A binder for this site on a DUF1934 domain-containing protein from Bacillaceae has two kinds of chemistry to satisfy. The target's strands and loops display aromatic and aliphatic side chains, which favor being covered, alongside many charged groups, which are costly to take out of water without a partner.

The target sequence: MDGNSKQVAVELKTAIDDNGQMEYNTIRQTGRFFQTDTMDVLTYKEKAEDESPIKNMVTIHKDKVTVKRTGLVSMNQQFRDRQTTENVFQHPYGNIHMETFTKAINYQPLSGEQNGFLRIDYNVKLNGADERKHQLTLTIRHKEDA

The starting design, a 90-residue minibinder: MSKEEEYMENLKNALKEIFREVYRLKMKSGEVRFYEADFVIGGKIIKQRFRYRLSIDDGLLIVYVKVLDKDGESLFELPIVAPKDSEEYQ

Structure prediction before any mutation:
């Protein structure tokens, strides 16, 4: 099967509810999108300049989504619908244990006529405390449509 | 030392300074402050801006540090967890 990647426009919107205080962020980047027999893969960099401090790989399987961040940080966060997963977030100041409870995953893959969408609603605890509620919305668009 | 290693070293130092300020100022939970540091990368000076916020939950202090781009948008966020014996906040 054709494993060729393509360049795509990536928009990542995040909303974090920290005890009623909302934090919003939007990242717009060029990325690469690949589809295989078993998974869809999106890669992009969080800093688009010559020195990218964090590379992102989003892997979408039938039963899970994985977000891997490498570079200045190291994280491999797994999302499984209605389950708690754990990982260690490694960064320059130290390591933090993350617990992720996934409330919902909704995915529409990129196709010839439709944008790709990934929505994940989840909660995160750091070192067993300070639970924050997250909403992640990832939009994948064909480059020429932009 | 590579440019990535230089960035990481500068970032570690900035995070240490942010954490020291949290203690020195006895920041309140939910309080937001900004910090700017000069990073020396490949012989060039890059002004790196930060926004950080303290969260206190059940005696645990977490400082959420956003590393900002030129436009003030978050490039990434780093949580920093304080040592358990931070008596100033208990």
């Amino acid at each position: 099967m054709d494993g060729n990647s393509k360049q795509v426009a990536v928009e990542l919107k995040t909303a974090i509810d920290d005890n009623g205080q909302m934090e919003y962020n939007t990242i717009r980047q060029t990325g690469r999108f690949f589809q295989t027999d078993t998974m869809d893969v999106l890669t992009y960099k969080e800093k688009a300049e010559d020195e990218s401090p964090i590379k992102n790989m989003v892997t979408i399987h039938k039963d899970k989504v994985t977000v891997k961040r490498t570079g200045l940080v190291s994280m491999n966060q797994q999302f499984r619908d209605r389950q708690t997963t754990e990982n260690v977030f490694q960064h320059p100041y130290g390591n933090i244990h993350m617990e992720t409870f996934t409330k919902a995953i909704n995915y529409q893959p990129l196709s010839g006529e439709q944008n790709g969408f990934l929505r994940i609603d989840y909660n995160v605890k750091l070192n067993g405390a300070d639970e924050r509620k997250h909403q992640l919305t990832l939009t994948i668009r064909h480059k020429e449509d932009a | 030392m590579s440019k990535e290693e230089e960035y990481m070293e500068n970032l570690k130092n900035a995070l240490k300074e942010i954490f020291r300020e949290v203690y020195r100022l006895k920041m309140k939970s939910g309080e937001v402050r900004f910090y700017e540091a000069d990073f020396v990368i490949g012989g060039k000076i890059i002004k790196q801006r930060f926004r950080y916020r303290l969260s206190i939950d059940d005696g645990l202090l977490i400082v959420y540090v956003k590393v900002l781009d030129k436009d003030g948008e978050s490039l990434f966020e780093l949580p920093i967890v304080a040592p358990k014996d931070s008596e100033e906040y208990q």

Every complex described here is a computed model, and every outcome is a prediction drawn from such models, not a measurement. Each candidate makes one swap in the binder and is compared with the parent sequence, meaning the best design up to that point.

## Candidate 1: I62Y

I62Y ranks about level with the parent sequence and is not kept. In the binder's third strand, isoleucine rests against target L126 and D130, whereas tyrosine touches only L126. The binder shifts, losing a hydrogen bond from its S55 to target D130 while its first helix gains contacts, so the effects may cancel.

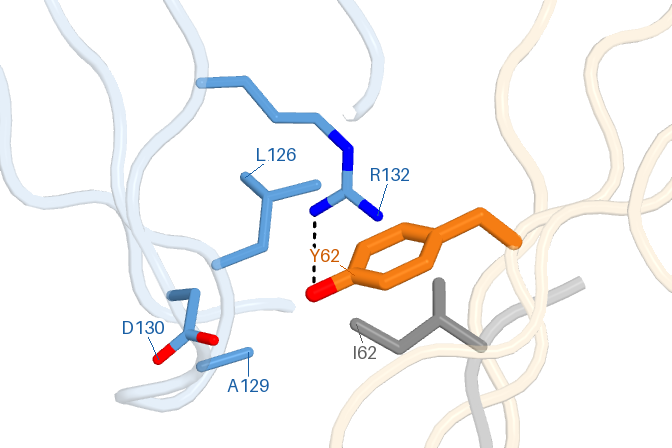
I62Y beside target L126, A129, D130 and R132, with the old side chain gray, the new one orange and target residues blue. Only one of the repeated predictions is pictured each time, with dashes for its possible hydrogen bonds; some don't hold up in repeat predictions, and the text doesn't count them.

## Candidate 2: R53E

R53E is predicted to be harmless, and the parent sequence stands. On the binder's second strand, arginine forms salt bridges with target D18 and E23 but lies near the positive R132. Glutamate reverses this arrangement, pairing with R132 while facing both acids. The patch's mixed charge may explain the tolerance in this setting.

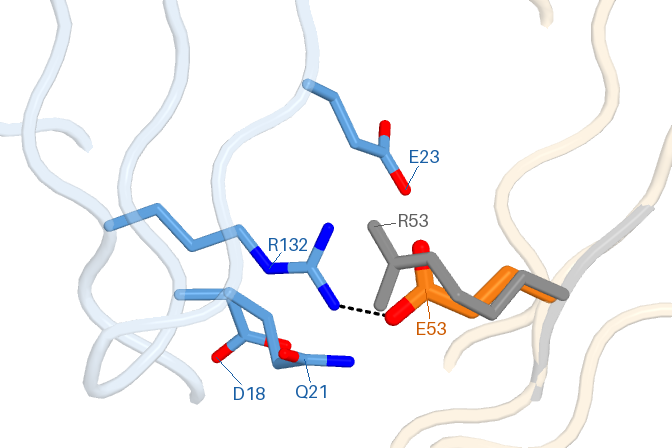
R53E among target D18, Q21, E23 and R132.

## Candidate 3: V81S

With V81S the ranking hardly moves, so valine stays. Serine preserves this fourth-strand position's contact with target I96 and adds a hydrogen bond to target N127. That bond may only repay the cost of taking a hydroxyl out of water.

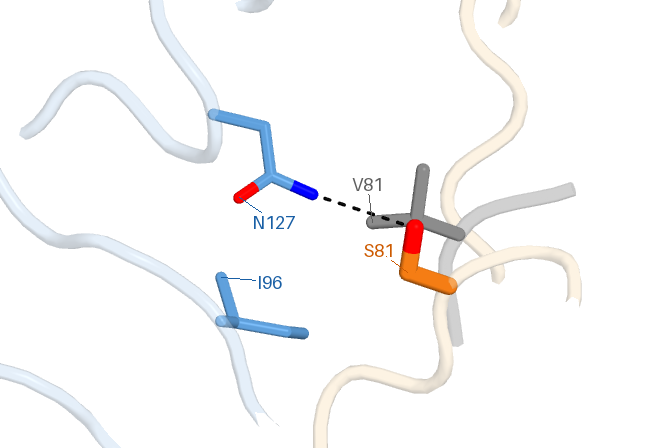
V81S next to target I96 and N127.

## Candidate 4: P79R

P79R ranks lower and is dropped. In the binder's fourth strand, proline nestles against target F89, I96 and L126, and its backbone hydrogen-bonds to target H91. A long, charged side chain probably suits this nonpolar cluster poorly, though the candidate cannot be placed reliably enough to read its contacts.

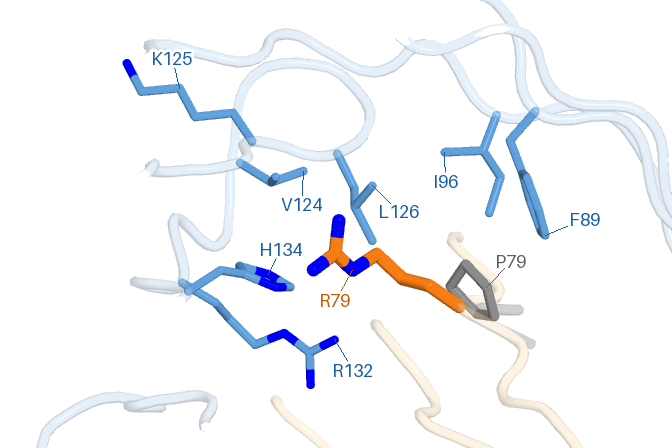
P79R laid onto the parent sequence's pose, with target residues including F89, I96 and L126.

## Candidate 5: I62V

I62V is roughly equivalent by the score and is not carried forward. The shorter valine gives up isoleucine's contacts with target L126 and D130, while hydrogen bonds elsewhere are both lost and gained. Since tyrosine is also tolerated, an exact fit here seems unimportant.

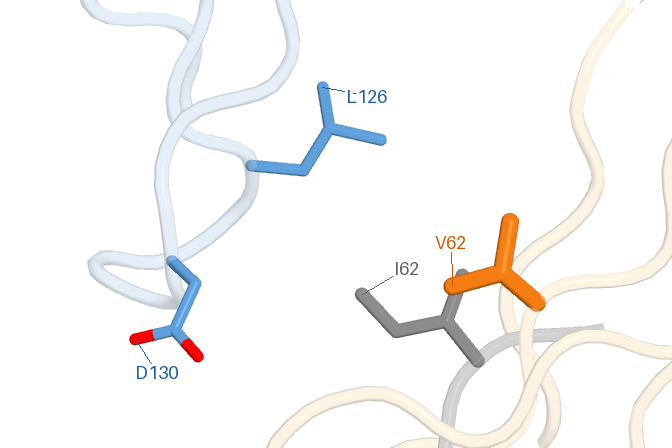
I62V with target L126 and D130.

## Candidate 6: P79T

P79T is predicted to be harmful, so proline remains. Its contacts with target F89, I96 and L126 give way to an uncertain binding arrangement. Threonine is small and neutral, which suggests that bulk and charge are not the only concerns at this position.

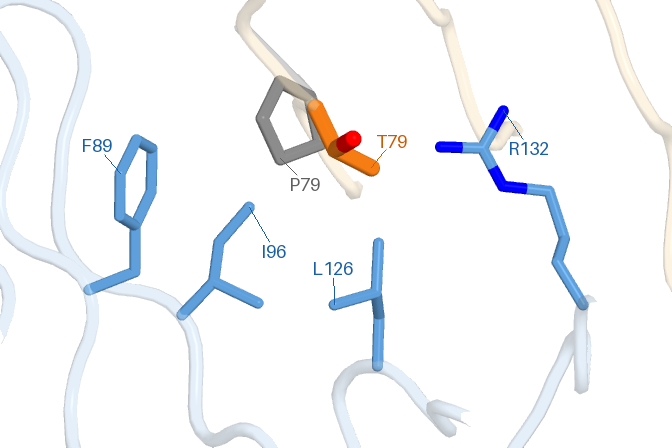
P79T superimposed on the parent sequence's pose, near target F89, I96, L126 and R132.

## Candidate 7: P79F

By the score, P79F is inferior, and it is set aside. Phenylalanine is nonpolar like the target cluster that proline touches, yet the model again finds no dependable placement. The three replacements together suggest that proline's compact ring, or its restraint on the backbone, matters more than hydrophobicity alone.

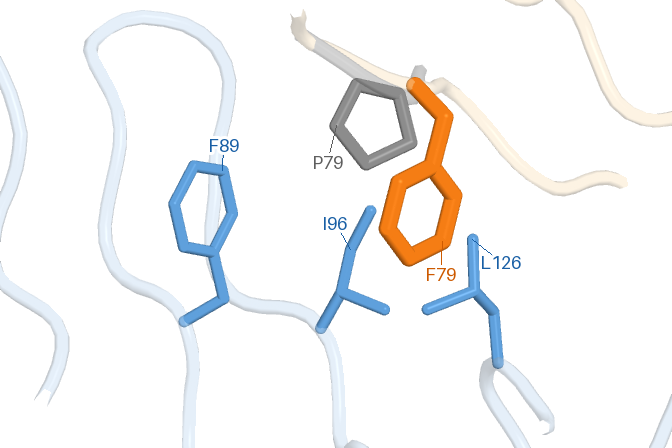
P79F overlaid on the parent sequence's pose, beside target F89, I96 and L126.

## Candidate 8: Y64I

Y64I ranks lower, and tyrosine is retained. From the binder's third strand, it lies against target L126, D130 and R132 and hydrogen-bonds to D130. Isoleucine lacks the ring's reach and its hydroxyl. Either could matter, but the modeled complex is too uncertain to say which.

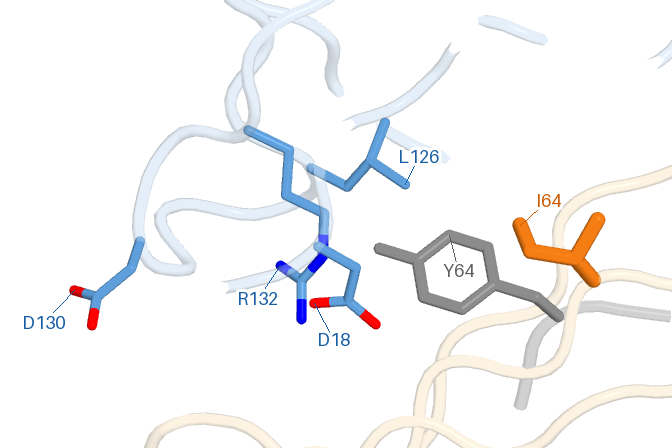
Y64I facing target D18, L126, D130 and R132.

## Candidate 9: F19I

F19I is predicted to be helpful and enters the parent sequence. Phenylalanine in the binder's first helix only grazes target Y93, whereas isoleucine settles against it, perhaps because the smaller, branched shape fits more easily. Binder Y7 and Q48 also gain hydrogen bonds to target K47.

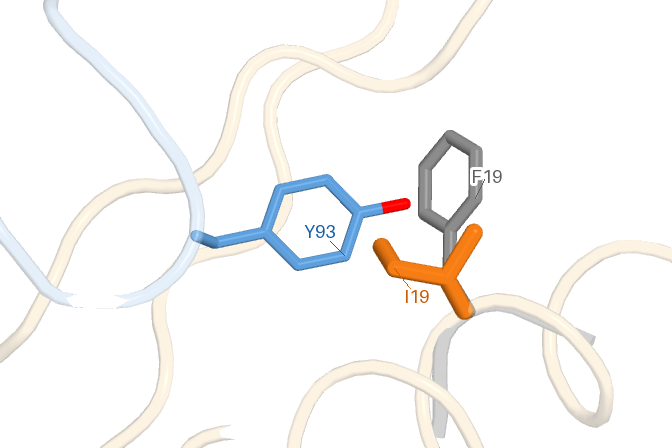
F19I alongside target Y93.

## Candidate 10: M8K

M8K ranks higher and is carried forward with F19I. Methionine in the first helix touches target L72 and P92. Lysine still leans on L72 and adds a hydrogen bond to the backbone of target G71, so a carbon chain with a polar tip plausibly suits this loop. The improvement comes even though both recent bonds to target K47 disappear.

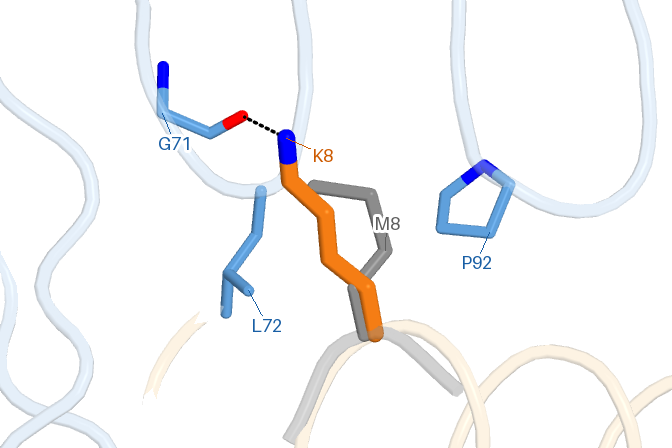
M8K near target G71, L72 and P92.

## Candidate 11: K3Y

K3Y leaves the rank essentially unchanged and is not adopted. Near the binder's N-terminus, lysine just brushes target D50 and S52, while tyrosine rests on target E51. This looks like an even trade of peripheral contacts.

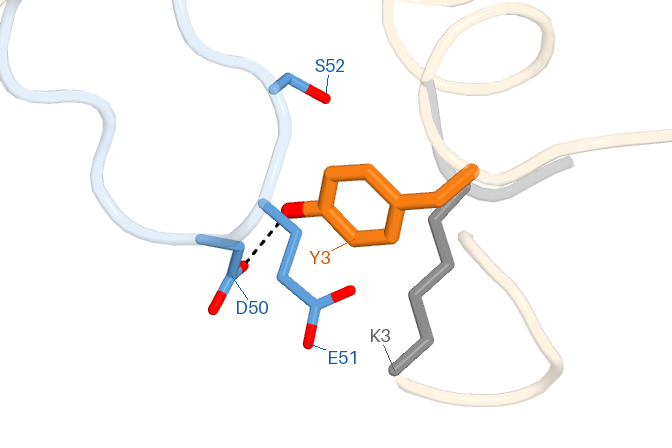
K3Y with target D50, E51 and S52.

## Candidate 12: D58K

D58K is far superior by the score and joins the parent sequence. Aspartate in this binder loop has no lasting target contact, but lysine forms a salt bridge with target D130. Turning a negative charge positive beside that acid likely drives the gain. Its neighbors adjust too: binder S55 moves its hydrogen bond from target D130 to D18, binder R53 adds packing against target E23, and binder I62 lets go of target L126 and D130.

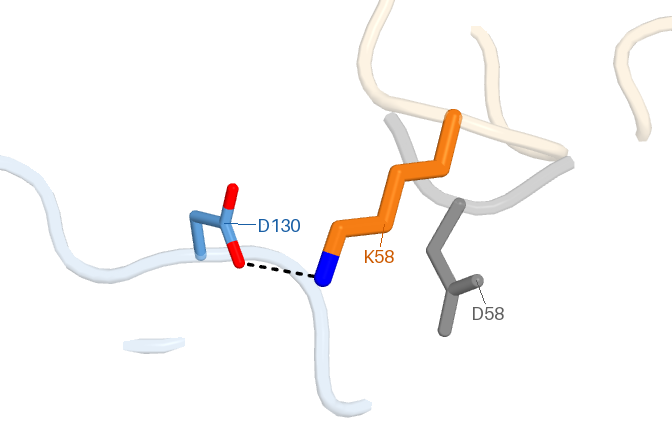
D58K beside target D130.

## Candidate 13: R53E

In the updated parent sequence, R53E ranks lower and is rejected. Arginine now lies against target D18, Q21 and E23, bridging to both acids and hydrogen-bonding to Q21. Glutamate again pairs with target R132 while sitting near the acids, and binder S55 loses its bonds to target D18 and R132. The swap was harmless earlier, so arginine probably has more to lose in this richer network.

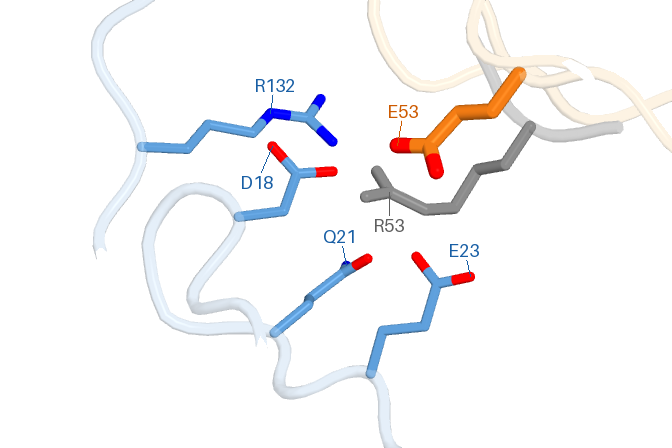
R53E in the updated parent sequence, with target D18, Q21, E23 and R132.

## Candidate 14: R53N

R53N ranks far lower, so arginine stays. Asparagine replaces arginine's network with a hydrogen bond to target E23, and binder Y64 and P79 lose some packing as well. Unlike glutamate, it cannot form a compensating salt bridge with target R132, which may explain the steeper fall.

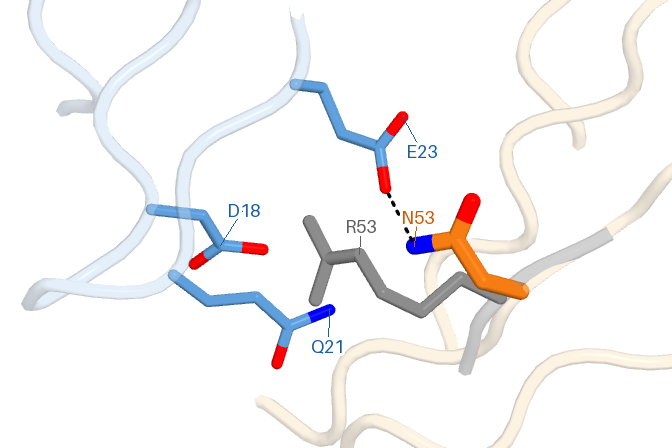
R53N near target D18, Q21 and E23.

## Candidate 15: I41E

I41E is predicted to be harmless, but is not retained. Isoleucine in the binder's first strand makes no consistent target contact. Glutamate comes near the like-charged target D50, where water may soften the repulsion.

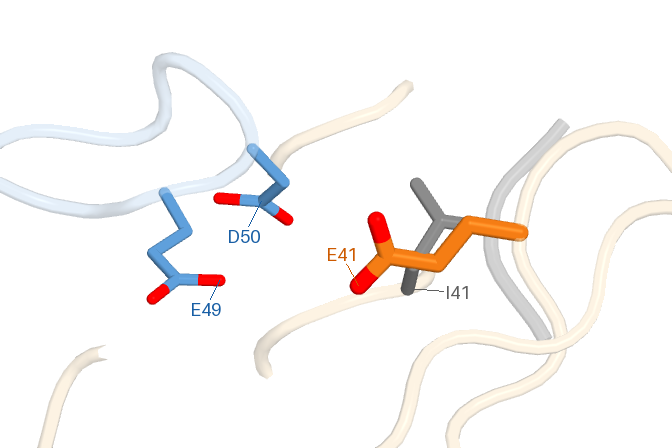
I41E with target E49 and D50.

## Candidate 16: S74T

S74T ranks on a par with the parent sequence, which keeps serine. In this binder loop, serine hydrogen-bonds to target N25, while threonine simply lies against it. Either form of contact appears adequate.

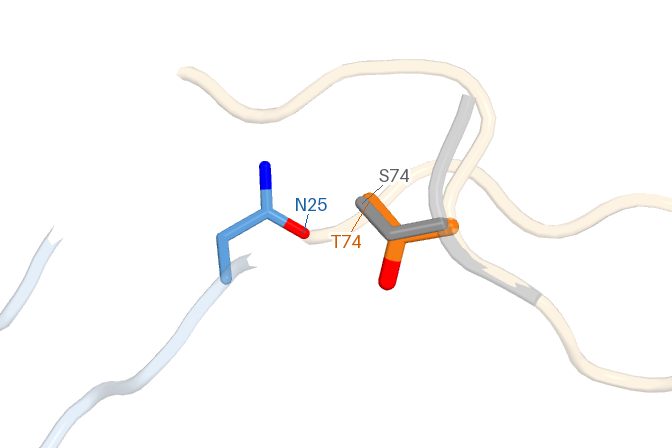
S74T next to target N25.

## The resulting design

The best design overall carries M8K+F19I+D58K. It ranks far higher than the start, and its interface is predicted with confidence.

Its sequence: MSKEEEYKENLKNALKEIIREVYRLKMKSGEVRFYEADFVIGGKIIKQRFRYRLSIDKGLLIVYVKVLDKDGESLFELPIVAPKDSEEYQ

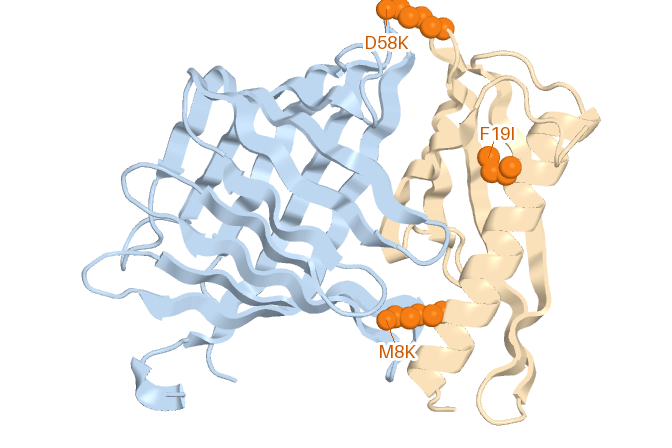
The whole final complex, with the target pale blue, the binder pale orange and the side chains changed by M8K+F19I+D58K as orange spheres.

## What this target wants

On the nonpolar side, the predictions favor shape over bulk. They prefer proline at binder position 79, against target F89, I96 and L126, and isoleucine over phenylalanine at 19, against target Y93. At binder position 8 they favor lysine, which both touches target L72 and reaches the backbone of G71.

On the polar side, they favor positive groups facing the target's acids: binder K58 at target D130, and binder R53 at target D18 and E23. Tyrosine is preferred to isoleucine at binder position 64, where it lies against target I16, D18 and E23 in the final model.

Binder positions 3, 41, 62, 74 and 81 tolerate the swaps tried, without predicted benefit. The predictions argue against replacing binder P79, trading Y64 for a smaller aliphatic residue, or removing R53 once its surrounding network has formed. A swap that looks harmless in one parent sequence needs testing again in the next.